# Antibody substitutions against the Mitochondrial escape protein 2 RRM domain

The target is the RRM domain of Mitochondrial escape protein 2 from *Candida glabrata*.

Target sequence (residues unprefixed): TTVIIKCQGPPLTEEEIYSLFRRYGTIIDIFPPNDTNKHFRVKYRSYRGAICAKNCVSGIEIHNTVLHLQYENV

Starting antibody Fv (heavy chain H: and light chain L:, each numbered sequentially): VH: EVQLVESGGGLVQPGGSLRLSCATSGYKGSLPYPHWVRQAPGKGLEWVASIDLLFGETNYNQRFKGRFTISLDKSKRTAYLQMNSLRAEDTAVYYCASEYRYYLDYWGQGTLVTVSS VL: DIQMTQSPSSLSASVGDRVTITCRASQSVEWDGEDLLHWYQQKPGKAPKVLISYASSLQSGVPSRFSGSGSGTDFTLTISSLQPEDFATYYCQHERDGVMTFGQGTKVEIK

All structures here are computed, and every gain, loss or tie in binding comes from calculation rather than measurement.

## 1. H:Pro32Tyr

In CDR-H1, H:Pro32 only grazes target Glu15. What does tyrosine do here?

Predicted affinity rises sharply. The tyrosine packs against Glu14, Glu15 and Tyr18 and hydrogen-bonds to Glu14, probably covering helix surface that proline leaves open. This variant becomes the working design, the baseline that stands until a variant improves on it.

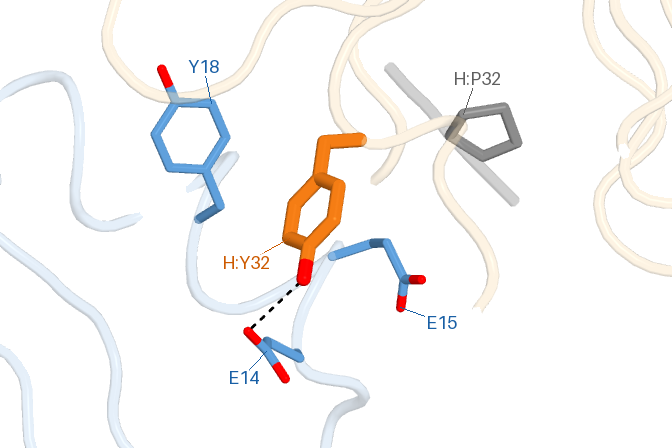
H:Pro32Tyr with Glu14, Glu15 and Tyr18, showing the old side chain in gray, the new in orange and target residues in blue. These views use one predicted model apiece and draw its polar contacts as dashes; the discussion ignores those that don't recur across predictions.

## 2. H:Leu53His

H:Leu53 in CDR-H2 rests on Glu15, and its backbone hydrogen-bonds to Ser19. How does histidine compare?

Predicted affinity is essentially unchanged, so leucine stays. Histidine keeps both contacts and adds Glu16, while H:Tyr32 loses touch with Glu14 and Glu15. These shifts may offset each other.

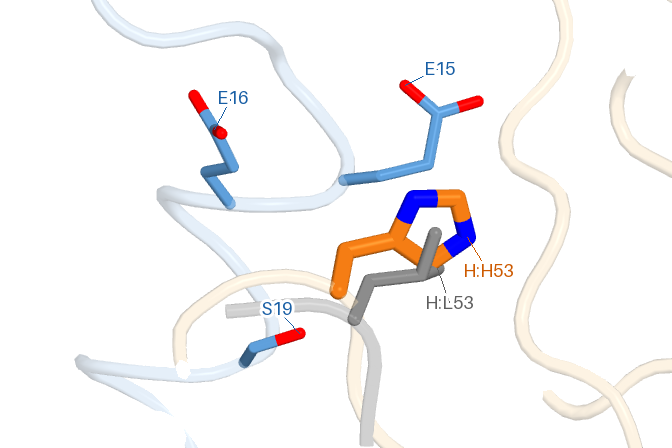
H:Leu53His with Glu15, Glu16 and Ser19.

## 3. H:Glu99Asn + H:Tyr100Lys

In CDR-H3, H:Glu99 forms a salt bridge with Arg22 and hydrogen-bonds to Tyr18. H:Tyr100 hydrogen-bonds to Asp29 and the Ile30 backbone, and both residues pack on Tyr18. What follows from replacing them together?

The modelled interaction gets much weaker. Asparagine keeps the Tyr18 hydrogen bond but cannot form the salt bridge, and lysine hardly reaches Tyr18. Either loss could be responsible.

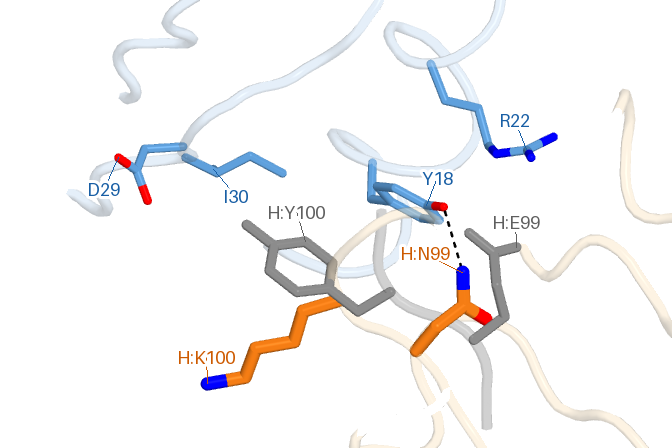
H:Glu99Asn + H:Tyr100Lys with Tyr18, Arg22, Asp29 and Ile30.

## 4. L:Tyr54Glu

L:Tyr54 in CDR-L2 just brushes Ile27. How does glutamate fare there?

It is predicted to diminish binding. Glutamate finds no lasting contact, and H:Arg101 slips off Ile27. An unpaired negative charge at this edge may be the cost.

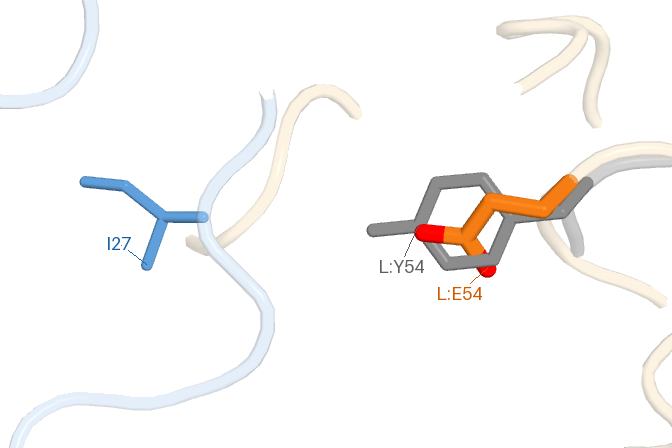
L:Tyr54Glu with Ile27.

## 5. H:Leu54Phe

H:Leu54 in CDR-H2 lies against Glu16, Leu20, Ile62 and His63. What does a larger hydrophobic residue do?

Predicted affinity falls. Phenylalanine keeps those partners, adds Leu12 and Ser19, and bonds to Ser19 through its backbone. The contacts do not explain the decline, though a rigid ring may fit less comfortably.

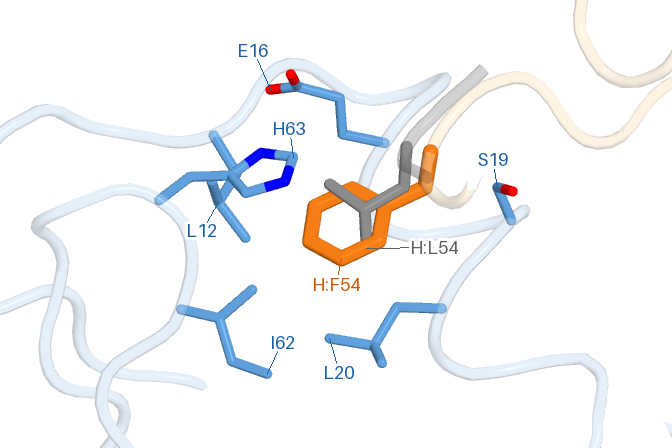
H:Leu54Phe with Leu12, Glu16, Ser19, Leu20, Ile62 and His63.

## 6. H:Tyr33Phe + H:Leu54Phe

H:Tyr33 in CDR-H1 packs on Tyr18 and Arg22, and H:Leu54 on the patch around Leu20. What if both become phenylalanine?

The pair is strongly disfavored by the calculation. Both rings keep the old packing partners, but H:Tyr100 loses its hydrogen bonds to Asp29 and Ile30. The drop exceeds that of H:Leu54Phe alone, suggesting that the H:Tyr33 hydroxyl matters, perhaps indirectly.

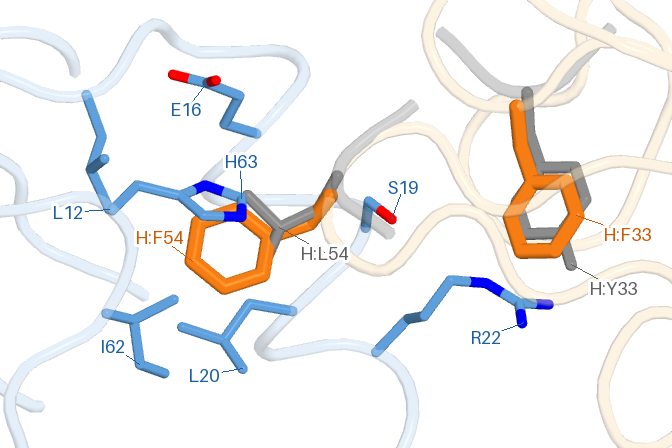
H:Tyr33Phe + H:Leu54Phe with Leu12, Glu16, Ser19, Leu20, Arg22, Ile62 and His63.

## 7. H:Tyr32Phe

H:Tyr32 hydrogen-bonds to Glu14 and packs on Glu14, Glu15 and Tyr18. What happens without its hydroxyl?

The modelled interaction holds about level, and tyrosine is retained. Phenylalanine makes only glancing contact with Glu15, so the contacts do not account for the tie. The hydrogen bond appears dispensable.

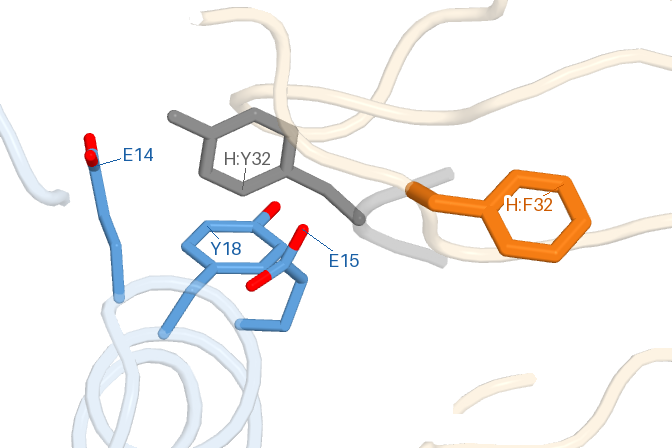
H:Tyr32Phe with Glu14, Glu15 and Tyr18.

## 8. L:Tyr54Thr

What if L:Tyr54, with its faint touch on Ile27, becomes a small, neutral threonine?

Predicted binding stays about the same, and the working design stands. Like glutamate, threonine has no stable target contact, and H:Arg101 again leaves Ile27. This points to charge, rather than the missing ring, as the likely problem in variant 4.

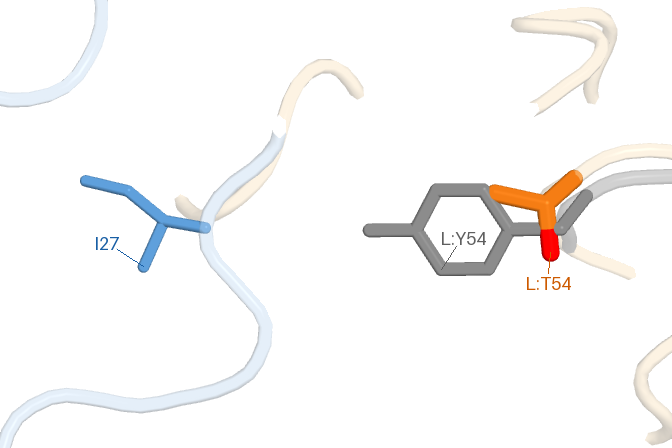
L:Tyr54Thr with Ile27.

## 9. H:Tyr102Glu

H:Tyr102 in CDR-H3 packs on Arg22 and Thr26 and hydrogen-bonds to the backbones of Arg22, Gly25 and Ile27. Its own backbone bonds to Tyr18. How does glutamate behave here?

Predicted affinity falls steeply. Only fleeting contacts with Tyr18, Arg22 and Thr26 remain. A carboxylate cannot donate hydrogen bonds to backbone carbonyls, which probably outweighs any attraction to Arg22.

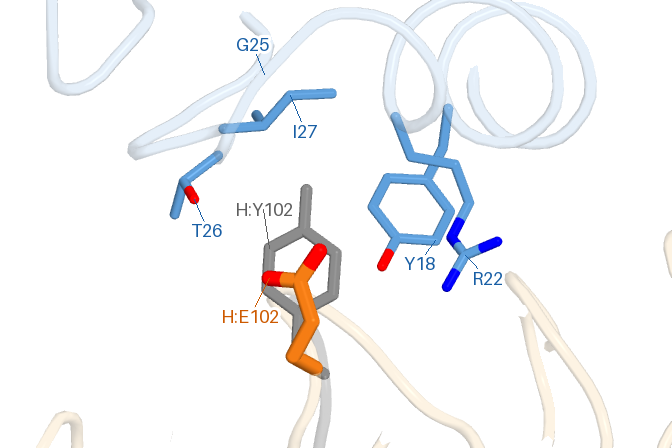
H:Tyr102Glu with Tyr18, Arg22, Gly25, Thr26 and Ile27.

## 10. H:Leu54Ile + H:Glu99Ser

H:Leu54 covers the Leu20 and Ile62 patch, while H:Glu99 engages Tyr18 and Arg22. What do isoleucine and serine do together?

They are expected to reduce affinity greatly. Isoleucine keeps leucine's partners, but serine scarcely touches Tyr18 and loses Arg22. The missing salt bridge is a plausible cause, as in variant 3, though neither variant isolates it.

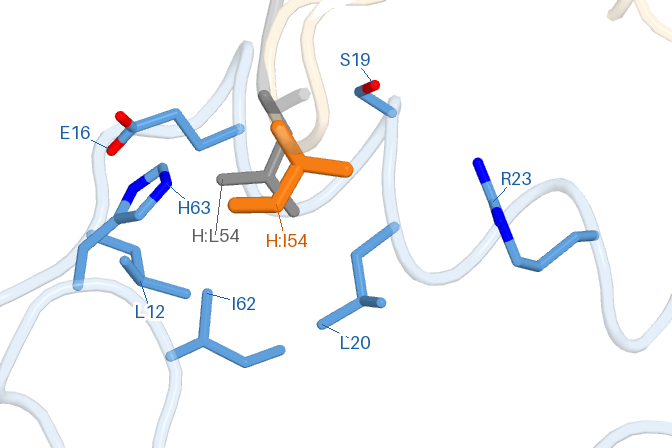
H:Leu54Ile with Leu12, Glu16, Ser19, Leu20, Arg23, Ile62 and His63.

## 11. H:Tyr100Leu

H:Tyr100 packs on Tyr18 and hydrogen-bonds to Asp29 and the Ile30 backbone. What does leucine make of this position?

The modelled interaction gets weaker. Leucine loses the hydrogen bonds and only skims Tyr18. Hydrophobicity alone seems insufficient where tyrosine offers both a flat ring and a polar tip.

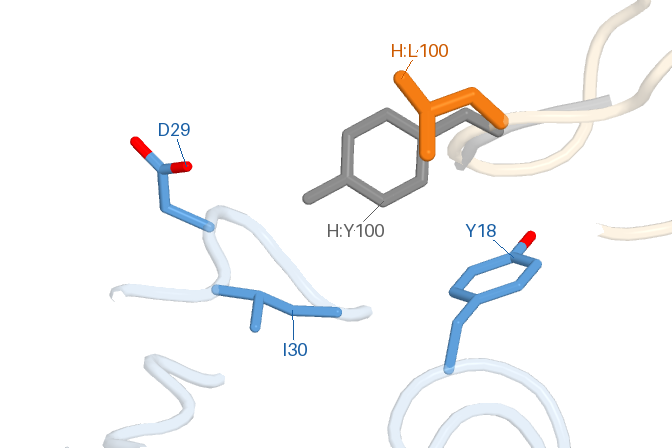
H:Tyr100Leu with Tyr18, Asp29 and Ile30.

## 12. H:Tyr32Val

H:Tyr32 spans Glu14, Glu15 and Tyr18. How does valine compare?

It is predicted to diminish binding severely. Valine packs only on Glu15, and framework H:Arg77 loses its salt bridge to that residue. Since phenylalanine is tolerated despite sparse contact, an aromatic ring may matter partly by shaping the loop.

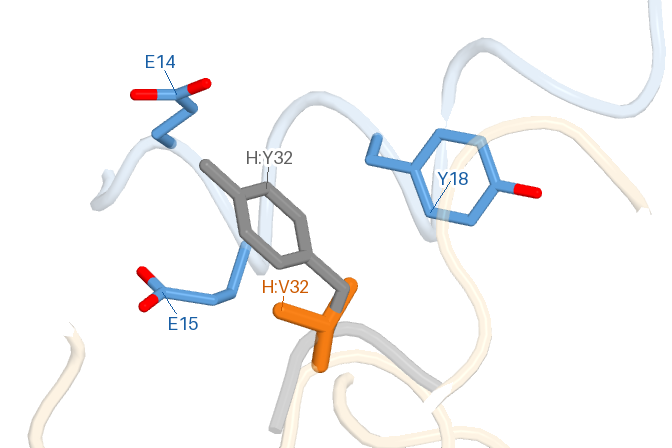
H:Tyr32Val with Glu14, Glu15 and Tyr18.

## 13. H:Tyr32Thr + H:Tyr33Trp

H:Tyr32 lies on Glu14, Glu15 and Tyr18, and H:Tyr33 on Tyr18 and Arg22. What if the first shrinks and the second grows?

Predicted affinity drops a long way. Threonine loses Glu14, tryptophan loses Tyr18, and the H:Arg77 salt bridge disappears again. The resemblance to valine implicates threonine, but tryptophan may also contribute.

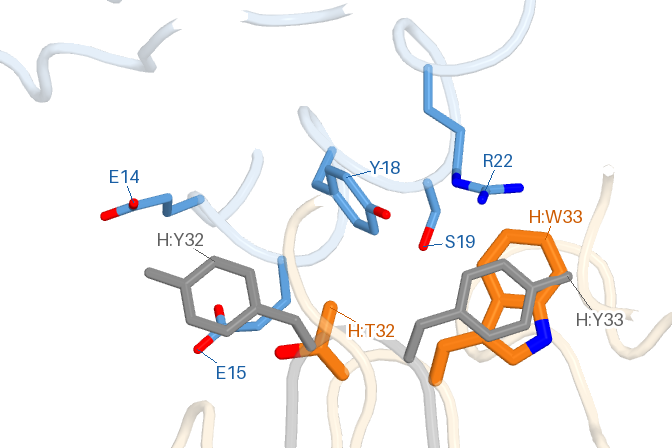
H:Tyr32Thr + H:Tyr33Trp with Glu14, Glu15, Tyr18, Ser19 and Arg22.

## 14. H:Tyr100Asn + L:Tyr54Trp

H:Tyr100 contacts Tyr18, Asp29 and Ile30, whereas L:Tyr54 merely grazes Ile27. What comes of asparagine and tryptophan in their places?

The calculation disfavors the combination. Tryptophan gains packing on Thr26, but asparagine has little contact beyond a brush with Tyr18. This fits the other H:Tyr100 replacements, although the two effects cannot be separated.

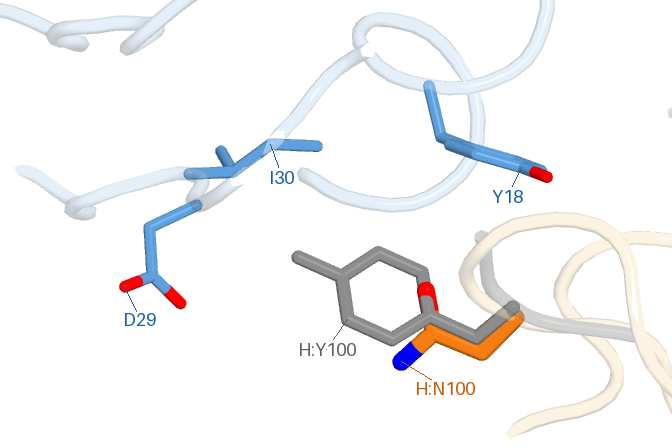
H:Tyr100Asn with Tyr18, Asp29 and Ile30.

## 15. H:Leu53His + H:Tyr102Arg

H:Leu53 touches Glu15 and Ser19, while H:Tyr102 bonds to Tyr18 and the backbones of Arg22, Gly25 and Ile27. What do histidine and arginine do together?

They are predicted to boost binding, and this variant becomes the working design. Histidine again adds Glu16. Arginine keeps the bonds to Tyr18 and the Arg22 backbone but gives up the others and sits near Arg22's like charge, so the contacts do not readily explain the gain.

Histidine alone makes little difference, which suggests that arginine or the pairing is responsible. Like tyrosine and unlike glutamate, arginine can donate hydrogen bonds to carbonyls at the helix end.

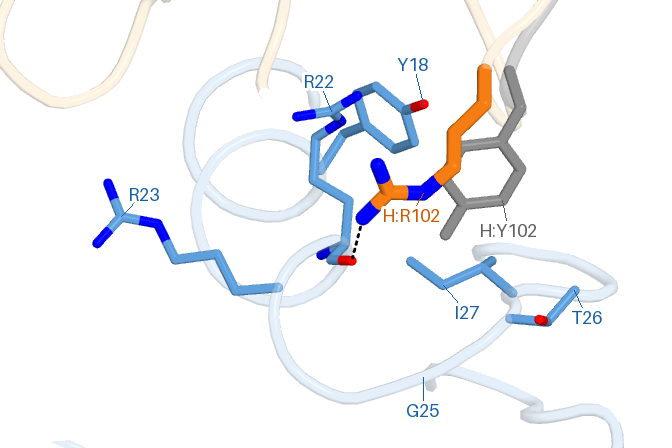
H:Leu53His + H:Tyr102Arg with Tyr18, Arg22, Arg23, Gly25, Thr26 and Ile27.

## 16. H:Tyr33Pro

In the new working design, H:Tyr33 still packs on Tyr18 and Arg22. What does proline do?

The modelled interaction becomes far weaker. Proline touches only Tyr18, and the contacts of CDR-H3 shift. Lost cover over Arg22 and a constrained backbone may both play a part.

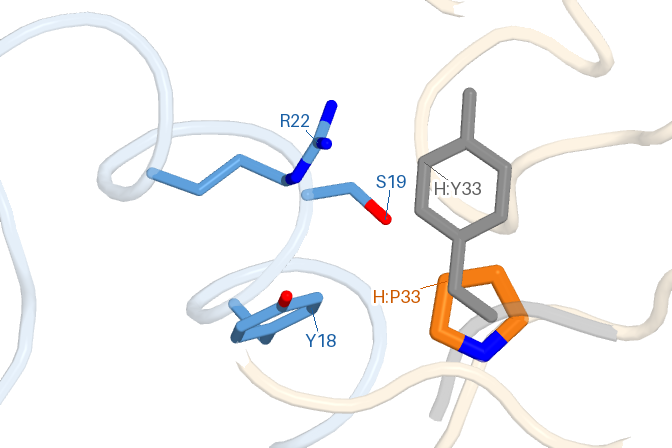
H:Tyr33Pro with Tyr18, Ser19 and Arg22.

## 17. H:Tyr33Gly + H:Asp52Asn

H:Tyr33 rests on Tyr18 and Arg22, and H:Asp52 in CDR-H2 forms a salt bridge with Arg23. What happens with glycine and asparagine instead?

The pair is heavily disfavored by the calculation. No reliable bound arrangement emerges, so new contacts cannot be described. Removing either the ring or the charge could plausibly unsettle the interface.

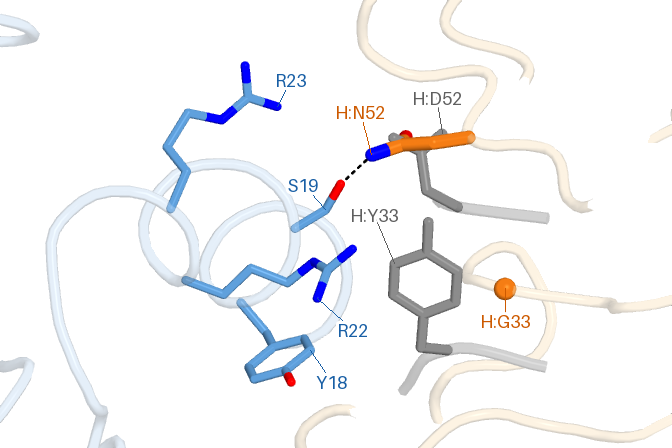
H:Tyr33Gly + H:Asp52Asn with Tyr18, Ser19, Arg22 and Arg23.

## 18. H:Arg101Val + L:Asp32His

H:Arg101 in CDR-H3 packs on Ile27 and Ile28 and hydrogen-bonds to Tyr18 and the Ile28 backbone. L:Asp32 in CDR-L1 rests on Gly25 and hydrogen-bonds to Thr26. How do valine and histidine fare?

They are expected to reduce affinity substantially. Valine keeps the packing without the hydrogen bonds, and histidine leaves Thr26 for faint contacts with Tyr24, Ser46, Arg48 and Cys52. Lost polar contacts on either chain could be the reason.

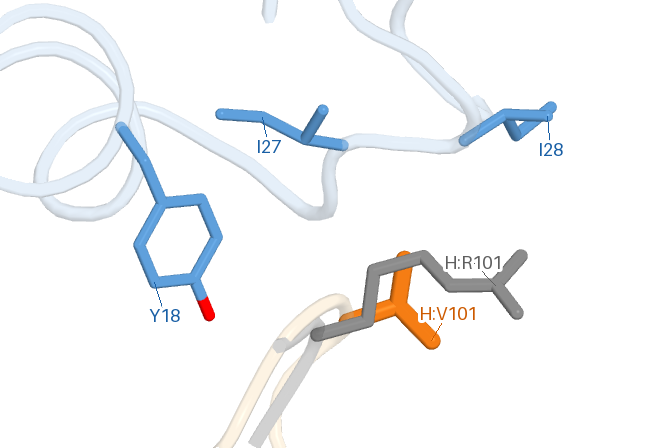
H:Arg101Val with Tyr18, Ile27 and Ile28.

## The final design

Variant 15 is the best overall, carrying H:Pro32Tyr + H:Leu53His + H:Tyr102Arg. Its predicted affinity is far above that of the starting design, and its interface is modelled with confidence.

Final sequence: VH: EVQLVESGGGLVQPGGSLRLSCATSGYKGSLYYPHWVRQAPGKGLEWVASIDHLFGETNYNQRFKGRFTISLDKSKRTAYLQMNSLRAEDTAVYYCASEYRRYLDYWGQGTLVTVSS VL: DIQMTQSPSSLSASVGDRVTITCRASQSVEWDGEDLLHWYQQKPGKAPKVLISYASSLQSGVPSRFSGSGSGTDFTLTISSLQPEDFATYYCQHERDGVMTFGQGTKVEIK

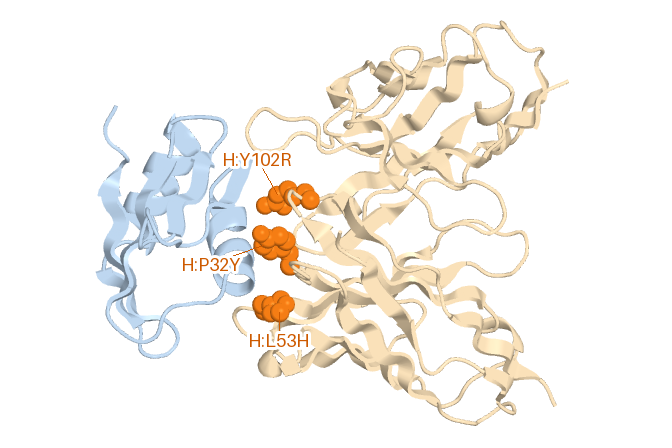
The whole final complex, with the target pale blue, the binder pale orange and side chains that differ from the start as orange spheres.

## What this target wants from a binder

The predictions favor aromatic residues around the helix bearing Tyr18: tyrosine or phenylalanine at H:32, and tyrosine at H:33 and H:100. Beside Leu20 they prefer leucine to phenylalanine at H:54. At H:102 they favor a long hydrogen-bond donor that reaches the Arg22 backbone, with arginine doing best when accompanied by H:His53.

The favored design also pairs acids with the target's arginines: H:Glu99 and L:Glu95 with Arg22, H:Asp52 with Arg23, and L:Glu34 with Arg45. Framework H:Arg77 and H:Lys74 meet Glu15 and Glu16, while H:Arg101 and L:Asp32 hydrogen-bond along the stretch from Thr26 to Ile28. These residues look worth keeping, though none is changed on its own.

The calculations argue against small branched residues at H:32, proline at H:33, non-aromatic residues at H:100, and glutamate at H:102 or L:54. Extra contacts or a nearby opposite charge do not by themselves ensure a predicted gain.